The starting design is a 94-residue minibinder that rests its third and fourth helices against a largely helical patch on a JAB domain-containing protein from Flavobacteriaceae. All structures and outcomes here are computed, with binding judged from a modelled interface rather than measured.

Target: MKILKSRLREIQAKYKTVKDVNNACIHSSKDVANYFRRIFPVELDDRESMVVLYLNNSNTTVGYSIAGIGGITSTVVDVRLILRDGLLTGSTSMIICHNHPSGSLKPSQADLNLTKKVKTAAKVMDITLLDSLILTEDSYYSFADEGKL

Starting binder: MERFLRDIARGIENIPPAVREPARRALAALRLQAAGRVDASFRRREFAAFLEAILREVPDDEEFLRIMAFARKFHVAGLMLEERDRRRARRRGR

In silico complex, binder last:
């Protein structure tokens, strides 16, 4: 084995954190889509990520978590951590959101499967999945608005 | 409340041994908060430790969900105590 002079580097993902984001009372899918734009950890046209927003029984936000960056599927997104954070925050409901860098608002089969998995698992703990959103640079898709939730 | 906490205590015997001690600590924290001897922050920290133990020690997804459904009872008890404590604070003029 030949050792080179250059040092090995660890590659770490960089997150974009929006500072000074206040809690909000959510009234519509448009409201929550705009709220997600402020907290997403990536540029919406760069790579997929998943963000989960946790809410109390007054539809007021209590916290959020980043559930995944890159390649959003049920095998990549750790649903166990989503559920842990739901119980830890004392929330009664949640909204999940992921972006489509391509600009497509059409849910993939993987998107449908993940939404169903999260909804089913959260219900076991009496936490309501209020919506699942797909976010693009210019628009959004709401599973609840489209009757797909 | 006392009946609800006794139900939790019985349920601890039905979860895997590896997560029983964190569950007992979380239950003890609920009892201490109910008695007014610790605050919600202490109780939430012990509950968080129980949830972390479940994540660490329970690899099977079906068993994970069953144990999380049990853990929900701790969450419900916590919500009941937080509502009680808010009512007590309002009586004191807070």

The binder's third helix lies along target Arg80, Leu81, Arg84, Leu87 and Leu88, and the following loop hydrogen-bonds to Arg80 through its backbone. The fourth helix reaches across to target Gly90, Ala121, Met125 and Asp126. Each step edits the binder's running best, initially this design.

Q: Binder Glu52 forms a salt bridge with target Arg84, and Ala69 grazes target Val124. What do p.Glu52Gln and p.Ala69Val do together?

A: The variant ranks worse and is dropped. Gln52 hydrogen-bonds to Arg84, Val69 brushes Val124 and Met125, and binder Leu65 leaves target Ala121. Losing the charge pair may be the cost, though either edit could be responsible.

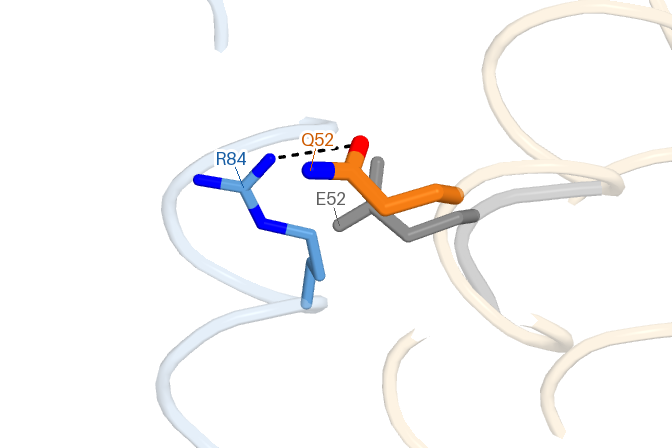
Close-up of p.Glu52Gln beside target Arg84, with the old side chain gray, the new one orange and target residues blue. Each close-up shows one of several predicted models, with close polar atoms joined by dashes; the description keeps to bonds found in a majority of the models.

Q: Binder Phe42 has no stable target contact, while Leu55 packs against target Arg80, Leu81 and Arg84. How do p.Phe42Leu and p.Leu55Tyr fare?

A: They rank better, and both enter the running best. Leu42 also makes no stable contact. Tyr55 keeps the packing, adds a backbone hydrogen bond to Arg80, and touches and hydrogen-bonds to target Asp78. Nearby, binder Asp61 gains a salt bridge with target Lys117. These contacts might help, but so might an indirect effect of Leu42.

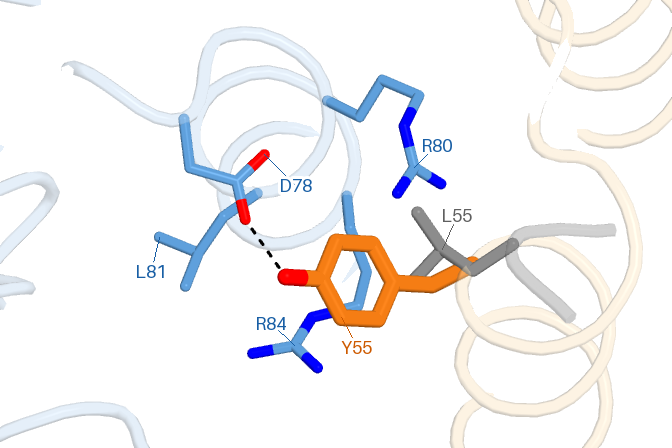
Close-up of p.Leu55Tyr with target Asp78, Arg80, Leu81 and Arg84.

Q: Binder Glu52 pairs with target Arg84, and Asp61 with target Lys117. What follows from p.Glu52Trp and p.Asp61Glu?

A: This pair ranks far worse and is discarded. Glu61 keeps the Lys117 bridge and touches target Arg80, while Trp52 only packs against Arg84. The lost salt bridge is the likelier, though unproven, cause.

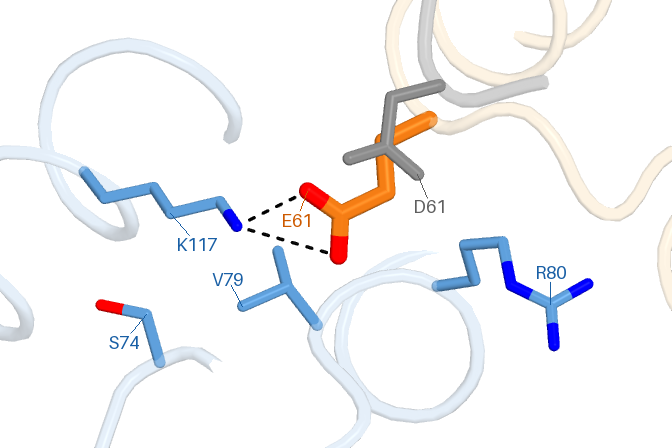
Close-up of p.Asp61Glu with target Ser74, Val79, Arg80 and Lys117.

Q: Binder Asp61 bridges to target Lys117, and Leu65 sits against target Ala121 and Val124. How do p.Asp61Thr and p.Leu65Thr compare?

A: They rank worse, so neither stays. Thr61 only skims target Val79, Arg80 and Lys117, while Thr65 packs on Leu83 and Val124. Both the missing charge and the smaller nonpolar surface could contribute.

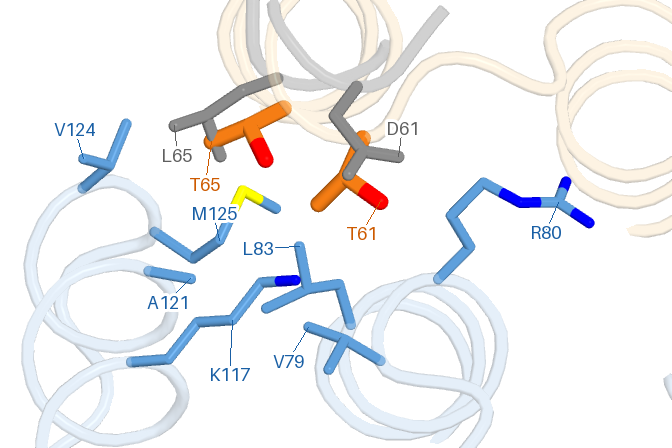
Close-up of p.Leu65Thr and p.Asp61Thr with target Val79, Arg80, Leu83, Lys117, Ala121, Val124 and Met125.

Q: Binder His75 rests on target Gly90, in a loop. What does p.His75Tyr do?

A: It ranks about the same, and the running best keeps histidine. Tyr75 still rests on Gly90 and hydrogen-bonds to its backbone, apparently for no net benefit.

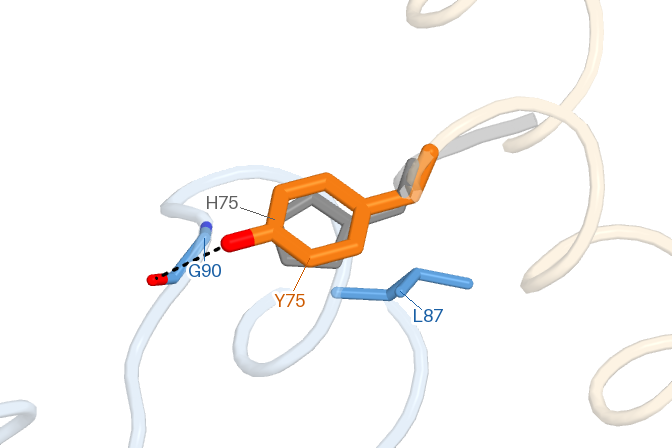
Close-up of p.His75Tyr with target Leu87 and Gly90.

Q: Binder Tyr55 hydrogen-bonds to target Asp78 and Arg80, packing against both and against Leu81 and Arg84. What happens with p.Tyr55Asn?

A: The design ranks far worse, and tyrosine stays. Asn55 hardly reaches Arg80 and Leu81, and binder Asp61 switches from target Lys117 to Arg80. A short polar side chain probably cannot cover the leucine and the nonpolar stems of the arginines.

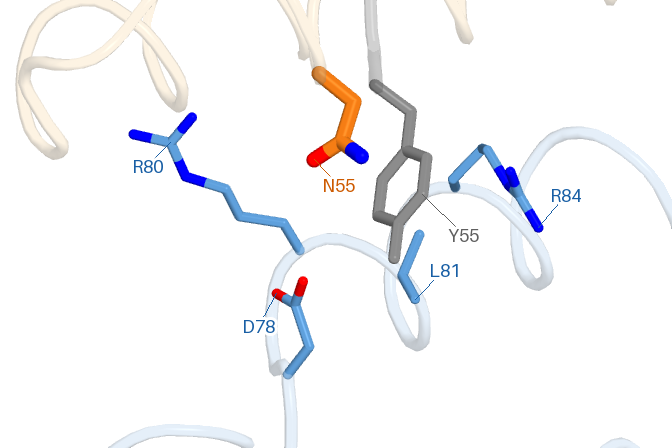
Close-up of p.Tyr55Asn with target Asp78, Arg80, Leu81 and Arg84.

Q: Binder Phe47 packs against target Leu87, and Glu52 pairs with target Arg84. Where do p.Phe47Asp and p.Glu52Ile leave the design?

A: It ranks far worse, with no reliably predicted placement, and both edits are dropped. A charge facing leucine and a hydrocarbon facing arginine are each plausible mismatches.

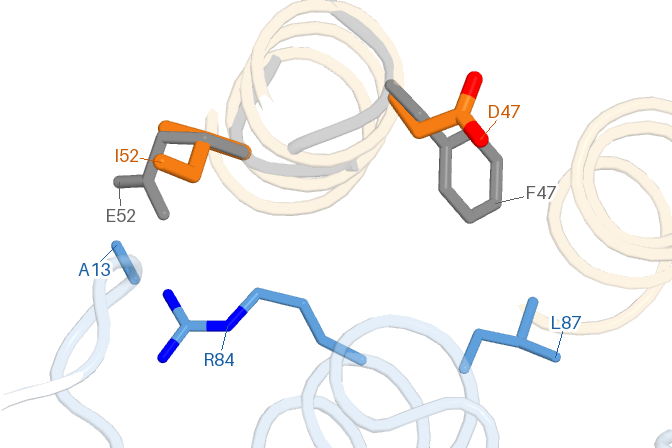
Close-up of p.Glu52Ile and p.Phe47Asp, laid onto the earlier design's pose, with target Ala13, Arg84 and Leu87.

Q: Binder Ala69 lightly touches target Val124 and Met125. What comes of p.Ala69Met?

A: It ranks worse and is set aside. Met69 packs against both residues, so the contacts do not explain the decline.

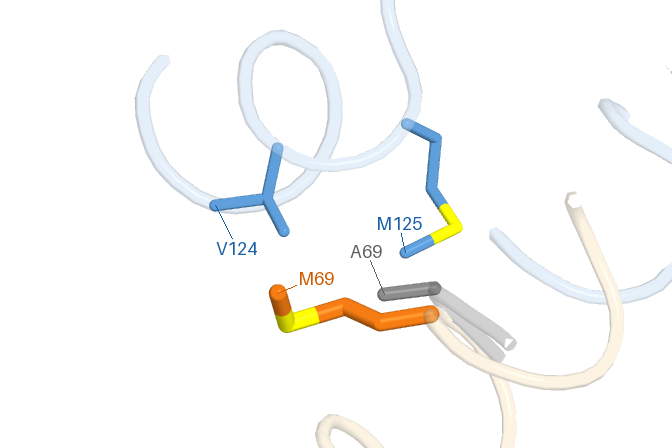
Close-up of p.Ala69Met with target Val124 and Met125.

Q: Binder Met68 lies against target Leu87 and Met125, and Ala71 grazes Leu87. How do p.Met68Phe and p.Ala71Val fare?

A: Together they rank far worse and are not kept. The binder's position becomes uncertain. A rigid ring or a branched valine may crowd the space around Leu87.

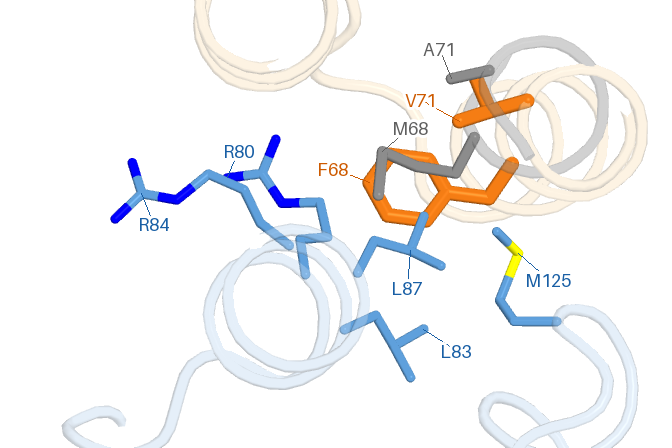
Close-up of p.Met68Phe and p.Ala71Val with target Arg80, Leu83, Arg84, Leu87 and Met125.

Q: Binder Phe64 packs against target Arg80 and Leu83. What is the effect of p.Phe64Met?

A: The variant ranks far worse, lacks a dependable docking arrangement and is discarded. Methionine is also nonpolar, so the ring's size and flat shape probably matter, whether against the target or within the binder.

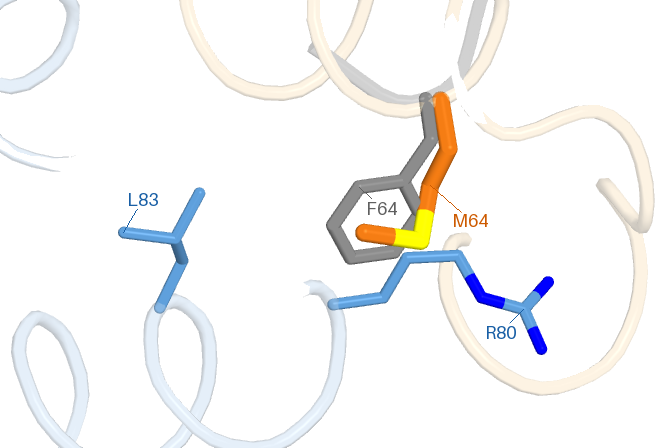
Close-up of p.Phe64Met with target Arg80 and Leu83.

Q: Binder Leu51 touches target Leu87 and Leu88. Binder Arg72 packs on target Leu87, Met125 and Asp126, hydrogen-bonds to the Met125 backbone and pairs with Asp126. What about p.Leu51Lys with p.Arg72Lys?

A: They rank far worse, and the running best stands. No trustworthy complex emerges. Lys51 would put a charge against leucines, while Lys72 keeps its charge but lacks arginine's broad hydrogen-bonding tip. Either could be to blame.

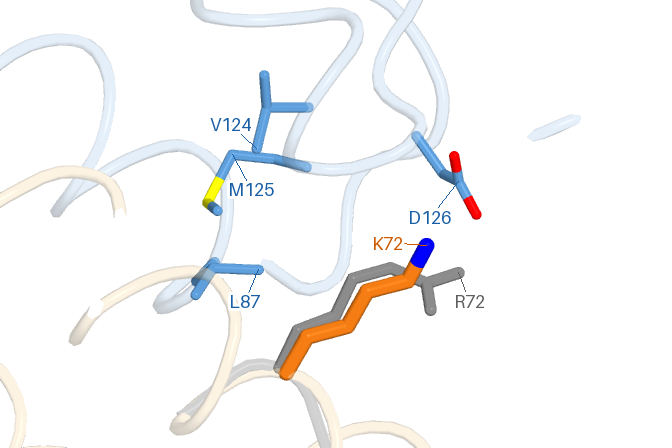
Close-up of p.Arg72Lys, laid onto the earlier design's pose, with target Leu87, Val124, Met125 and Asp126.

Q: Binder Met68 contacts target Leu87 and Met125. How does p.Met68Asn compare?

A: It ranks far worse, with no secure placement, so methionine remains. Asparagine is probably too short and polar for this greasy site. Alongside the phenylalanine variant, this suggests a preference for a long, flexible, nonpolar side chain.

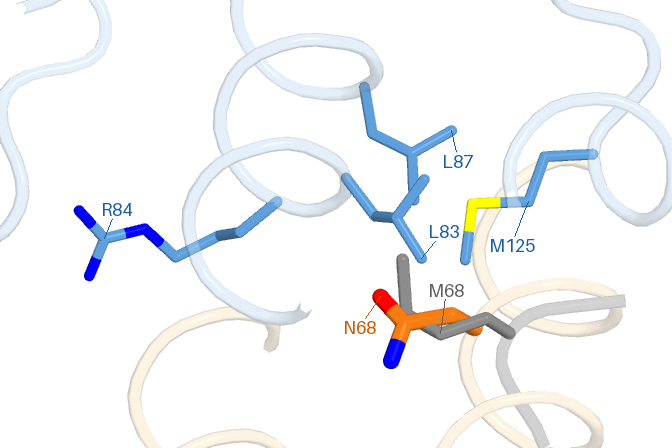
Close-up of p.Met68Asn with target Leu83, Arg84, Leu87 and Met125.

Q: Binder Ile15, in a loop, has no lasting target contact, and His75 rests on target Gly90. What do p.Ile15Val and p.His75Met do?

A: The pair ranks better and becomes the running best. Val15 makes no lasting contact either, while Met75 packs on Leu87 as well as Gly90. Target Arg84 now packs with binder Leu51 instead of Tyr55, and the Asp61–Lys117 bridge and Phe64–Leu83 contact disappear. Nonpolar cover of Leu87 may explain the gain, but Val15 could share the credit.

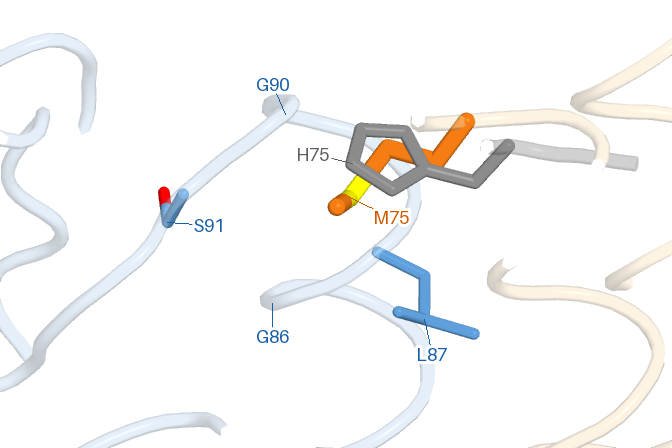
Close-up of p.His75Met with target Gly86, Leu87, Gly90 and Ser91.

Q: Binder Arg72 touches target Leu87, hydrogen-bonds to the Met125 backbone and pairs with Asp126. What happens with p.Arg72Ile?

A: This edit ranks far worse and is dropped. The model cannot place the binder with confidence. Isoleucine can form neither polar link, which suggests that these help anchor the fourth helix.

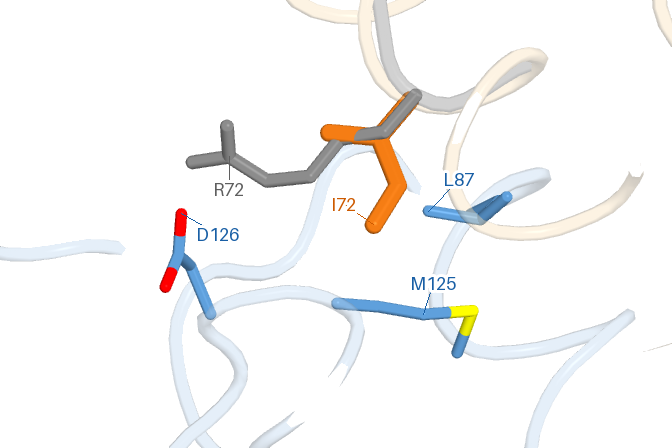
Close-up of p.Arg72Ile, laid onto the earlier design's pose, with target Leu87, Met125 and Asp126.

Q: Binder Tyr55 hydrogen-bonds to target Asp78 and Arg80 and packs on Arg80 and Leu81. How does p.Tyr55Leu fare?

A: Restoring leucine ranks better and gives a new running best. Leu55 gives up those hydrogen bonds but packs on Arg80, Leu81 and Arg84. Binder Asp61 pairs with Arg80 again, and Met68 regains target Leu83. Nonpolar packing seems to count for more here than the Asp78 bond. Tyrosine's earlier gain may have come from Leu42, or depended on the surrounding sequence.

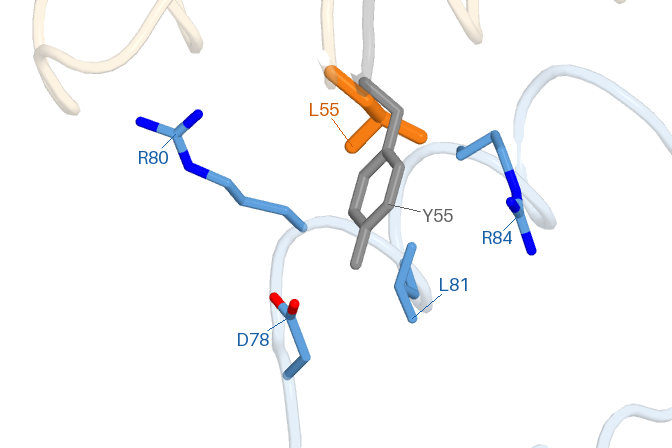
Close-up of p.Tyr55Leu with target Asp78, Arg80, Leu81 and Arg84.

That design is the overall best. It carries p.Ile15Val, p.Phe42Leu and p.His75Met, ranks far better than the start, and has a confidently predicted interface.

Final binder: MERFLRDIARGIENVPPAVREPARRALAALRLQAAGRVDASLRRREFAAFLEAILREVPDDEEFLRIMAFARKFMVAGLMLEERDRRRARRRGR

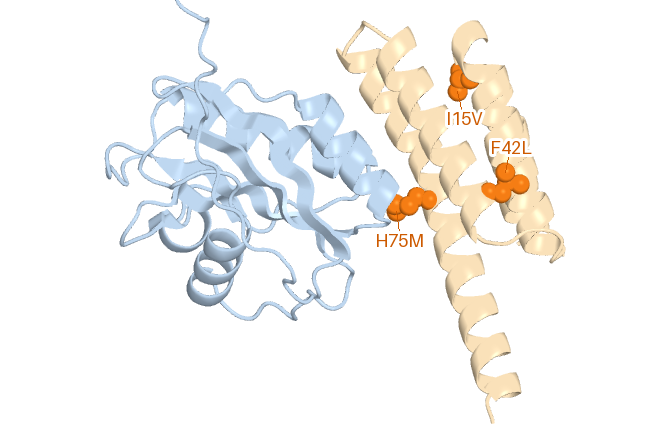
The whole final complex, with the target pale blue, the binder pale orange and side chains that differ from the start as orange spheres.

For this target, the predictions favor nonpolar cover of Leu81, Leu83, Leu87, Leu88 and Met125, bordered by matching charges. On the binder, single edits support leucine at 55, an aromatic ring at 64, flexible methionine at 68, small alanine at 69, and arginine at 72 facing target Asp126 and the Met125 backbone.

Paired edits, less decisively, support nonpolar Phe47, Leu51, Leu65 and Met75, small Ala71, and acidic Glu52 and Asp61 opposite target Arg84 and Arg80. The predictions disfavor short polar or charged side chains on the nonpolar patch, removal of the salt bridges, and extra bulk at 69 and possibly 71. An added hydrogen bond or contact does not by itself improve predicted binding.